Biochemist: Our target is a DUF7660 domain-containing protein from Bacteroidota, possibly just one domain of it: MTRKEFIEFIKEFRNDLENNKSEWENQTLENFLEAMERYTEDIQGYYDNFDFKMNADEPSWENFMNILIGSSIYE

The starting binder is an antibody Fv: VH: QVQLVQSGAEVKKPGASVKVSCKASGYTFTLHNTNWVRQAPGQGLEWMGEIYNYFGDTYYDEKFQGRVTMTRDTSISTAYMELSRLRSDDTAVYYCARDGSGYGSYFAYWGQGTTVTVSS VL: DIQMTQSPSFLSASVGDRVTITCRASQSIYKFLAWYQQKPEKAPKRLIYKASKLASGVPSRFSGSGSGTEFTLTISSLQPEDFATYYCQQYYKYPLTFGQGTKLEIK

The two are predicted to dock like this:
């Protein structure tokens, strides 16, 4: 995943918040950041349980995208 | 409104293939996964696999490995499931379902189902 | 694979009754369990996710509880429209698996 592709994802993600807010568990900045912390801690377990070939300890645009998506709904 | 609209019923002979479509609307297609679940007459629900709509990565239940192919076309927000080498016990209603958002695939929304009948 | 076992497979009850359906996982799935309602010739409808969270638009007479390997779906006061088959589903890891279903009939 390139930086340009990540920018396109951010556009889609912003549009999703604007148009589908009711689908988001974490709608405030405070709740989103709190969820991001917990989800970033847990995300390697998700990768392992769902057969992703990804390492959460390796910084990448795809890891950041996955963390952001999870932060919108993680409880 | 979230909608998943599936292609119509199919009647097939053993050995043929079927391709079912699932057109999504009312949500950002690429930010969700599409799952396929089938139900034989009078039977329970059986998960077949999942496609990650963003990159197209697929994960299949082992019993369908080698016979099932899941794809998507992000330009028309449509997912596809193709099952090959059909047998009479593949007769079922096939559902597409959207996950609940992000990770953890409970099925928040379901298509109407597509009946596939395999008979000689 | 994580096997999901529901009990009972069949339940008959009267309007107004409290009913409980149980679901057992063959290994811990923490709270990654959903419940679905399916009426004849219809697609399933989600009721509960994360073991105990009520989906939007689901009547409050439905509730879920449990964690680890044991889970319950409770209908506190059964209504005529609750005649359906109920499924649990784990979403902790692949392959995703369902319970065999519980058919609830109204007397």
């Amino acid at each position: 995943m390139t930086r340009k592709e990540f920018i396109e994802f951010i556009k889609e993600f912003r549009n999703d918040l604007e148009n589908n807010k009711s689908e988001w568990e974490n709608q405030t900045l405070e709740n989103f950041l709190e969820a991001m912390e917990r989800y970033t801690e847990d995300i390697q377990g998700y990768y392992d349980n769902f057969d992703f070939k990804m390492n959460a300890d390796e910084p990448s645009w795809e890891n950041f995208m996955n963390i952001l998506i999870g932060s919108s709904i993680y409880e | 409104q979230v909608q998943l609209v599936q292609s119509g019923a199919e009647v097939k002979k053993p050995g043929a293939s079927v391709k079912v479509s699932c057109k999504a609307s009312g949500y950002t297609f690429t930010l969700h996964n599409t799952n396929w679940v089938r139900q034989a007459p009078g039977q329970g629900l059986e998960w077949m696999g999942e496609i990650y709509n963003y990159f197209g990565d697929t994960y299949y239940d082992e019993k369908f490995q080698g016979r099932v192919t899941m794809t998507r076309d992000t330009s028309i927000s449509t997912a596809y499931m193709e099952l090959s080498r059909l047998r009479s016990d593949d007769t079922a209603v096939y559902y597409c379902a959207r996950d609940g958002s992000g990770y953890g695939s409970y099925f928040a929304y379901w298509g109407q189902g597509t009946t596939v009948t395999v008979s000689s | 694979d994580i096997q999901m076992t529901q009990s009972p497979s069949f339940l008959s009850a009267s309007v107004g009754d409290r009913v409980t359906i149980t679901c057992r996982a063959s290994q811990s799935i923490y709270k990654f369990l959903a419940w679905y309602q399916q009426k004849p010739e219809k697609a399933p409808k989600r009721l509960i996710y994360k073991a105990s969270k009520l989906a939007s638009g689901v009547p409050s007479r439905f509730s879920g509880s449990g964690s680890g390997t044991e889970f319950t779906l409770t209908i506190s006061s059964l209504q005529p429209e609750d005649f359906a088959t109920y499924y649990c589903q784990q979403y902790y890891k692949y392959p995703l698996t369902f319970g065999q279903g519980t058919k609830l009939e109204i007397k």

How does it sit?

Structural biologist: I number each chain sequentially and label binder residues heavy or light; unlabelled residues are the target's. Heavy L31, heavy Y54 and heavy F55 cover a patch around F9, F13 and M65. Heavy CDR3 reaches Y46 and I73, light CDR3 lies against N49 and F50, and salt bridges involve E23, E25 and E75. Every structure, gain, loss and tie here is computed, not measured.

Biochemist: The first variant is heavy G26N + heavy L31Y + light K93S. Heavy G26 grazes N20, heavy L31 rests on F9, F13 and D16, and light K93 on N49. Weaker or stronger?

Structural biologist: Much weaker, by prediction. No reliable pose emerges, and no single edit can be blamed.

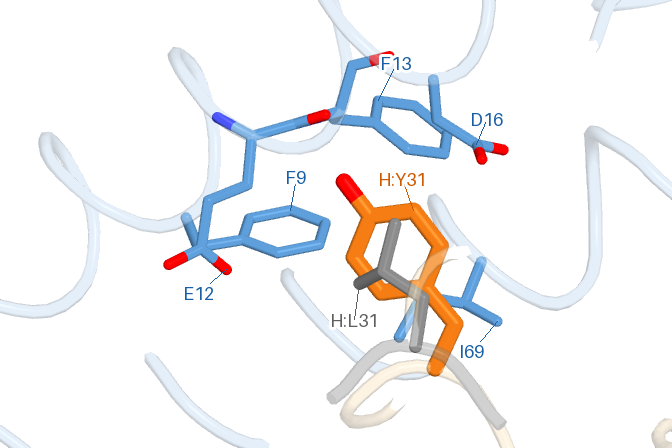
Heavy L31Y near target F9, F13 and D16, with the old side chain gray, the new one orange and target residues blue. The close-ups each come from a single predicted structure, whose polar contacts are dashed; some don't hold up in repeat predictions, and the text doesn't count them.

Biochemist: Does heavy L31N alone, at that same patch, give better affinity than the start?

Structural biologist: No, far poorer predicted affinity, again without a settled pose. A polar amide probably suits those phenylalanines much less than leucine does.

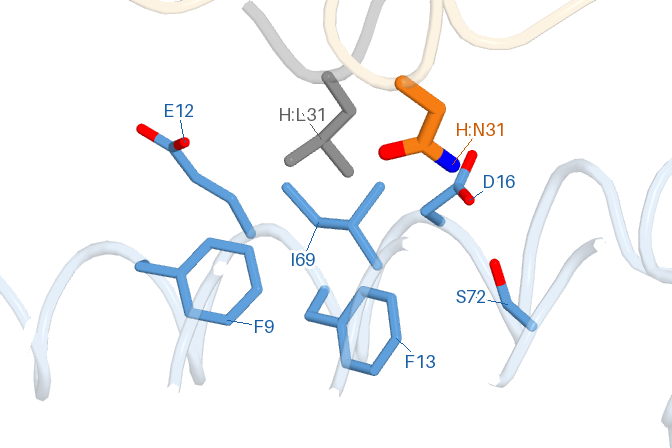
Heavy L31N near target F9, F13 and D16.

Biochemist: Light Y94 lies against F50 and shares a backbone hydrogen bond with N49. Light Y94F: keep or toss?

Structural biologist: Keep; predicted binding improves, making this the current lead. Both contacts persist, so they don't explain the gain; perhaps the hydroxyl is costly to bury.

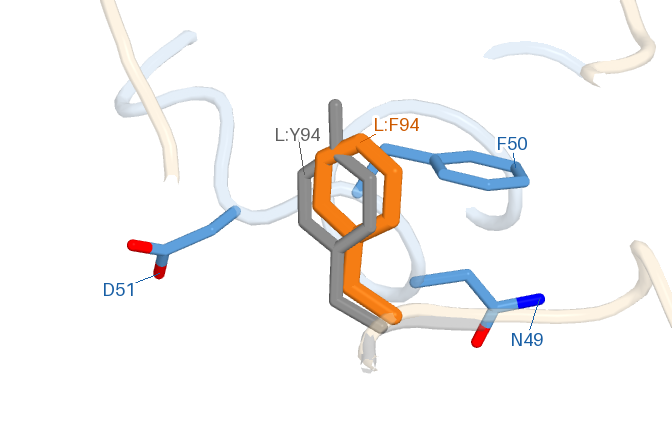
Light Y94F beside target N49 and F50.

Biochemist: Heavy S105 only brushes F50. Does heavy S105F disrupt association?

Structural biologist: Yes, modelled association suffers. The ring meets F50, and heavy Y52 and heavy Y103 gain hydrogen bonds to N66, so the contacts leave the loss unexplained.

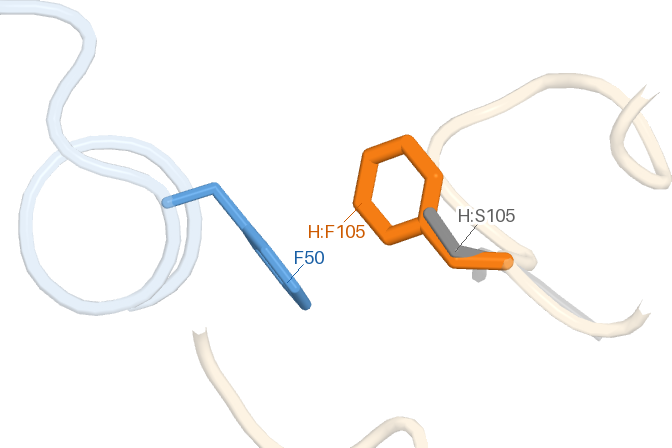
Heavy S105F beside target F50.

Biochemist: Next is heavy T30H + light Y92V + light F94I. Heavy T30 hydrogen-bonds to E12, both light residues bond to N49 through their backbones, and light F94 touches F50. Weaker or stronger?

Structural biologist: Weaker, in the model. Heavy H30 and light I94 preserve their positions' contacts, but light V92 loses its bond. Removing two aromatic rings may matter, though no edit is isolated.

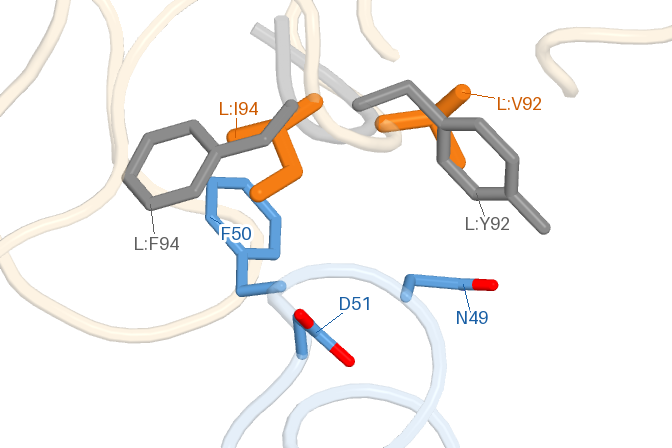
Light F94I and light Y92V near target N49 and F50.

Biochemist: Heavy Y52 bonds to the F50 backbone and leans on F52, while heavy T30 bonds to E12. Does heavy T30Y + heavy Y52W beat the current lead's affinity?

Structural biologist: No, computed affinity is far poorer. The pose is uncertain; two larger side chains may crowd the interface.

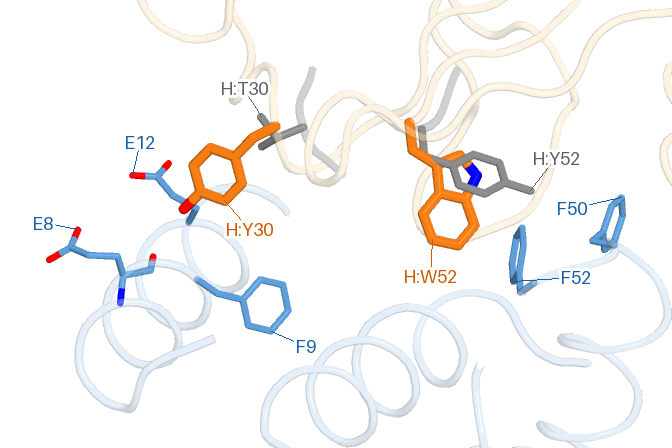
Heavy Y52W and heavy T30Y near target E12, F50 and F52.

Biochemist: Take heavy Y54W + heavy S101I + heavy Y103Q. Heavy Y54 covers F9 and M65, heavy S101 skims I73, and heavy Y103 meets Y39, Y46 and Y74. Keep or toss?

Structural biologist: Either; predicted binding hardly moves, so the current lead stays. Heavy W54 adds E12 and heavy I101 reaches I69, while heavy Q103 scarcely meets Y46. Gains and losses may cancel.

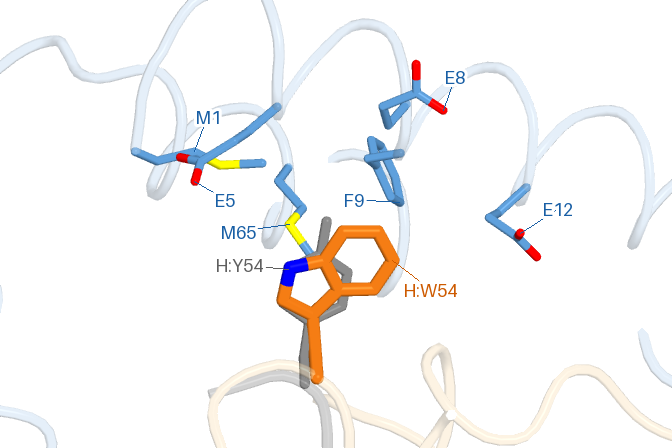
Heavy Y54W near target F9, E12 and M65.

Biochemist: The heavy G102 backbone hydrogen-bonds to Y46. Does heavy G102H disrupt association?

Structural biologist: No, modelled association is about the same, and the edit isn't adopted. Histidine keeps that bond, adds another to Y46 and nestles against Y46 and I69, without evident benefit.

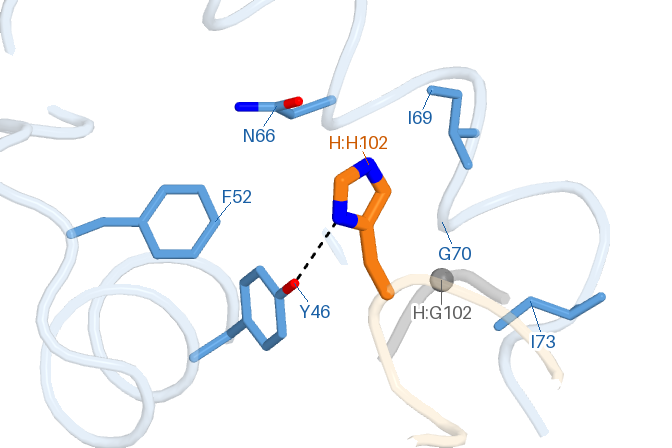
Heavy G102H near target Y46 and I69.

Biochemist: Now heavy L31F + light Y92R + light K93Y. Heavy L31 contacts F9, F13, D16 and I69; both light residues engage N49. Weaker or stronger?

Structural biologist: Neither, by prediction, so the current lead stands. Heavy F31 adds E12 and light R92 keeps the backbone bond, but light Y93 nearly leaves N49 and light K53 loses its E75 salt bridge. These effects may offset each other.

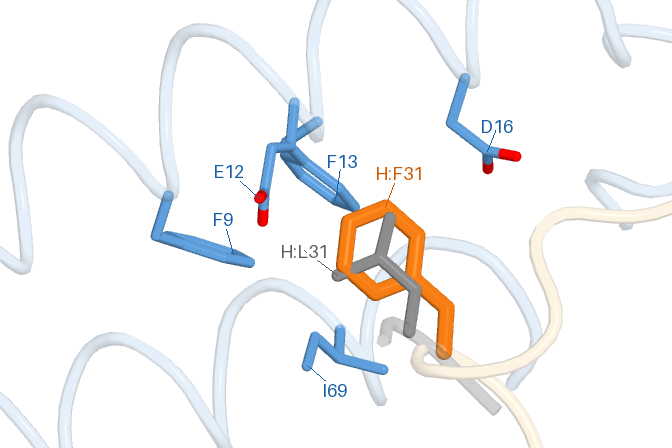
Heavy L31F near target F9, E12 and F13.

Biochemist: Light Y91 hardly reaches F50. Does light Y91M improve affinity?

Structural biologist: No, expected affinity is about equal, and tyrosine stays. Methionine is just as peripheral, which probably explains the tie.

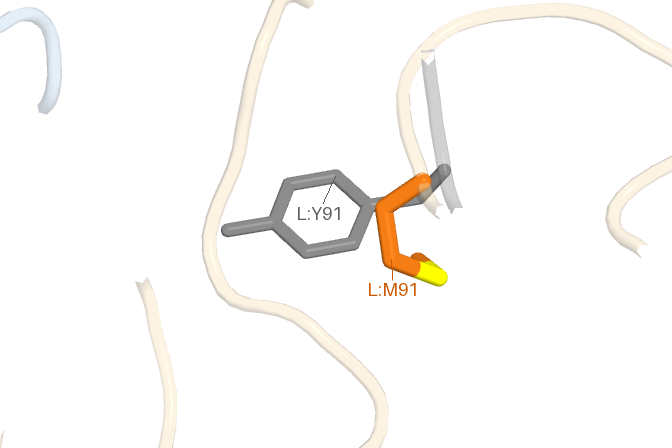
Light Y91M, with no target residue near enough to draw.

Biochemist: Light Y92 has that backbone bond to N49. Light Y92R alone: keep or toss?

Structural biologist: Toss; predicted binding worsens sharply. Arginine merely grazes N49 and F50, and heavy Y109 loses its bond to E23. The earlier combination tolerates this edit and retains the N49 bond, so context seems to matter.

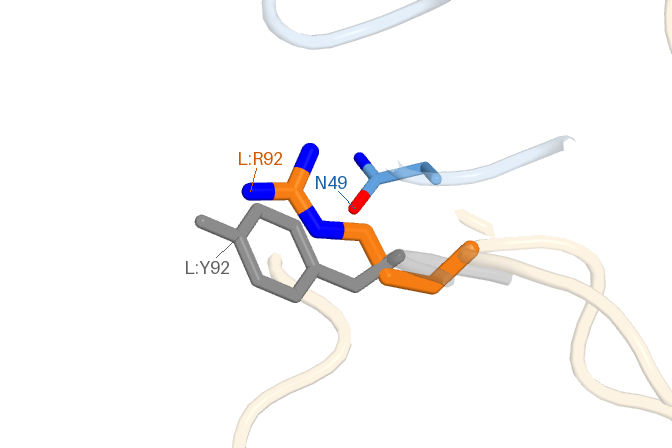
Light Y92R beside target N49.

Biochemist: Consider heavy L31I + light K50R + light K93Y. Heavy L31 occupies the F9 and F13 patch, light K50 pairs with E75, and light K93 touches N49. Is association disrupted?

Structural biologist: Yes, severely, in the model. The binder shifts, leaving heavy I31 against E12 instead, although the light residues retain E75 and N49. Isoleucine's branching near the backbone may fit poorly, but the other edits could contribute.

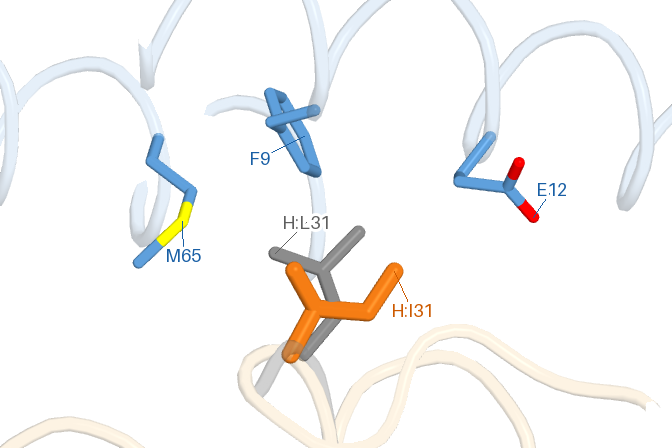
Heavy L31I near target F9, E12 and M65, with the old binder overlaid on the new pose.

Biochemist: With heavy L31 on that patch and framework residue light Y49 just brushing E25, is heavy L31F + light Y49L weaker or stronger?

Structural biologist: Stronger, by prediction, and both edits enter the current lead. Heavy F31 keeps leucine's partners and adds E12, though heavy T30 loses its bond there. Light L49 only skims E75. Aromatic packing plausibly helps, but the credit can't be divided.

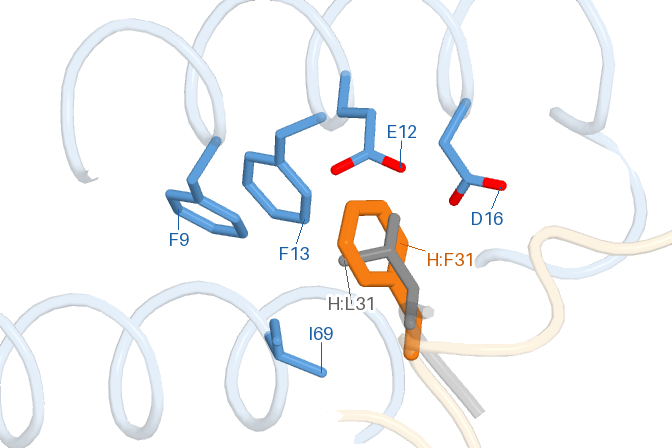
Heavy L31F near target F9, F13 and I69.

Biochemist: Heavy Y103 now touches G45, Y46 and Y74, light K93 touches N49, and light F94 holds N49 and F50. Does heavy Y103H + light K93G + light F94L give better affinity?

Structural biologist: No, poorer computed affinity. Heavy H103 meets Y46 and N66, light G93 makes only glancing contact, and light L94 retains both partners. Smaller side chains may bury less nonpolar surface.

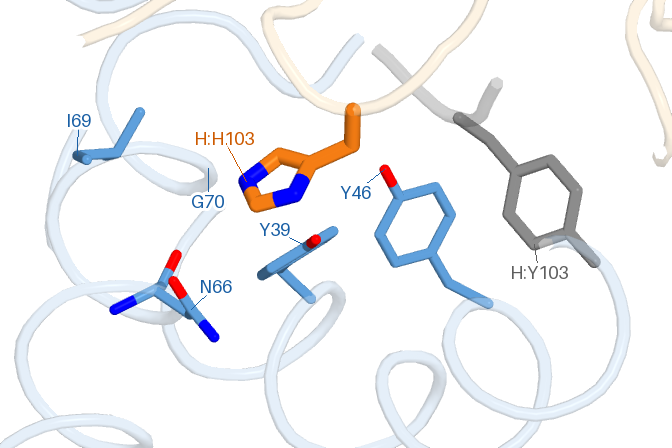
Heavy Y103H near target Y46 and N66, with the old binder overlaid on the new pose.

Biochemist: Then heavy G100A + heavy Y103F + light L49Y. Heavy G100 grazes I73, heavy Y103 sits as before, and light L49 skims E75. Keep or toss?

Structural biologist: Keep; predicted binding improves greatly, and this becomes the current lead. Heavy F103 settles among Y46, Y47, F50 and F52, restored light Y49 hydrogen-bonds to E75, and heavy A100 still only grazes I73. Shedding the hydroxyl may let the ring enter that aromatic cluster, though three edits share this result.

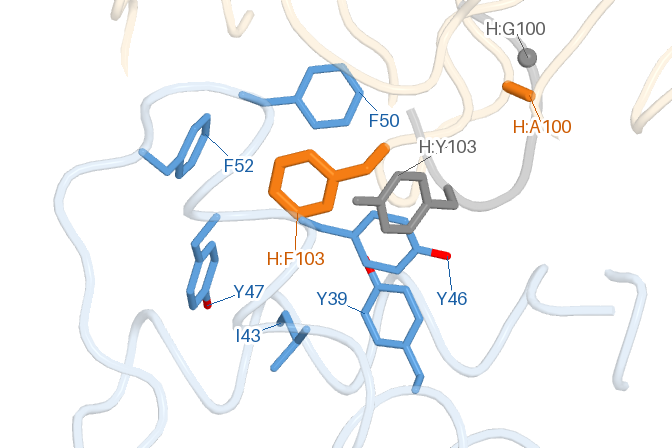
Heavy Y103F and heavy G100A with target Y46, Y47, F50 and F52, the old binder overlaid on the new pose.

Biochemist: Heavy S105 brushes F50, light F32 rests on Y46, and light F94 holds N49 and F50. Does heavy S105Y + light F32N + light F94Y disrupt association?

Structural biologist: No, modelled association is essentially unchanged, and the current lead stays. Heavy Y105 gains packing against F50, perhaps compensating as light N32 loses Y46 and light Y94 loses the N49 bond.

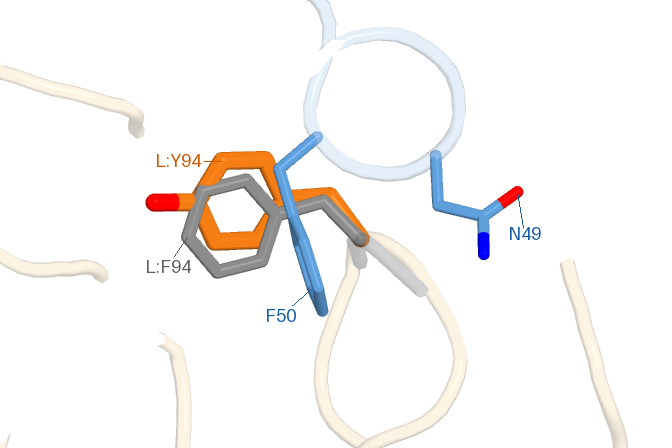
Light F94Y beside target N49 and F50.

Biochemist: Heavy F103 sits in that aromatic cluster. Weaker or stronger with heavy F103H?

Structural biologist: Much weaker, by prediction. Histidine keeps Y46 but trades Y47, F50 and F52 for Y39 and Y74, much like the earlier tyrosine. The cluster apparently prefers a nonpolar ring.

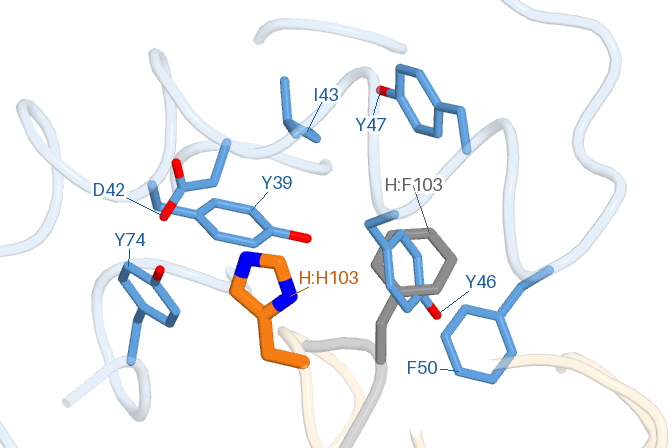
Heavy F103H near target Y39, Y46, Y47 and F50.

Biochemist: Which design comes out best overall?

Structural biologist: The one carrying heavy L31F + heavy G100A + heavy Y103F + light Y94F. It has a confidently modelled interface and is predicted to bind far better than the start: VH: QVQLVQSGAEVKKPGASVKVSCKASGYTFTFHNTNWVRQAPGQGLEWMGEIYNYFGDTYYDEKFQGRVTMTRDTSISTAYMELSRLRSDDTAVYYCARDASGFGSYFAYWGQGTTVTVSS VL: DIQMTQSPSFLSASVGDRVTITCRASQSIYKFLAWYQQKPEKAPKRLIYKASKLASGVPSRFSGSGSGTEFTLTISSLQPEDFATYYCQQYYKFPLTFGQGTKLEIK

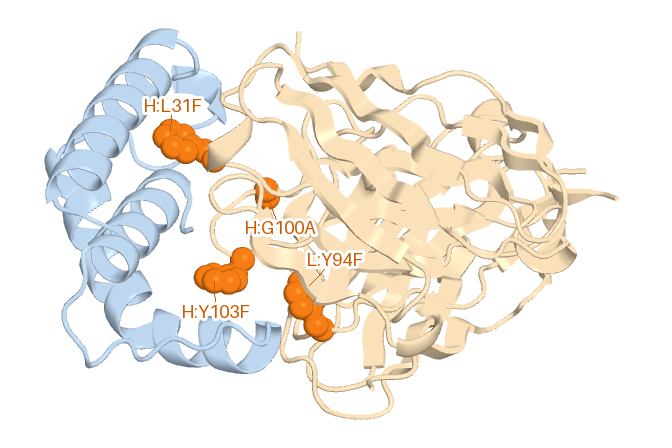
The final complex, with the target pale blue, the binder pale orange and side chains differing from the start as orange spheres.

Biochemist: So what does this target want?

Structural biologist: The predictions favor phenylalanine at three places: heavy 103 among Y46, Y47, F50 and F52; heavy 31 against F9, F13 and I69, where leucine also serves; and light 94 against F50. Single edits support heavy F103 over histidine and light F94 over tyrosine, whereas heavy F31 and heavy A100 appear only in combinations.

Around these, the favored design keeps heavy Y54 and heavy F55 on M65, backbone bonds from light Y92 and light F94 to N49, and salt bridges from heavy R98 to E23 and light K53 to E75. The predictions discourage polar side chains at heavy 31 and heavy 103, light Y92R or heavy S105F alone, and enlarging heavy 30 and heavy 52 together. Extra contacts by themselves don't reliably improve predicted binding.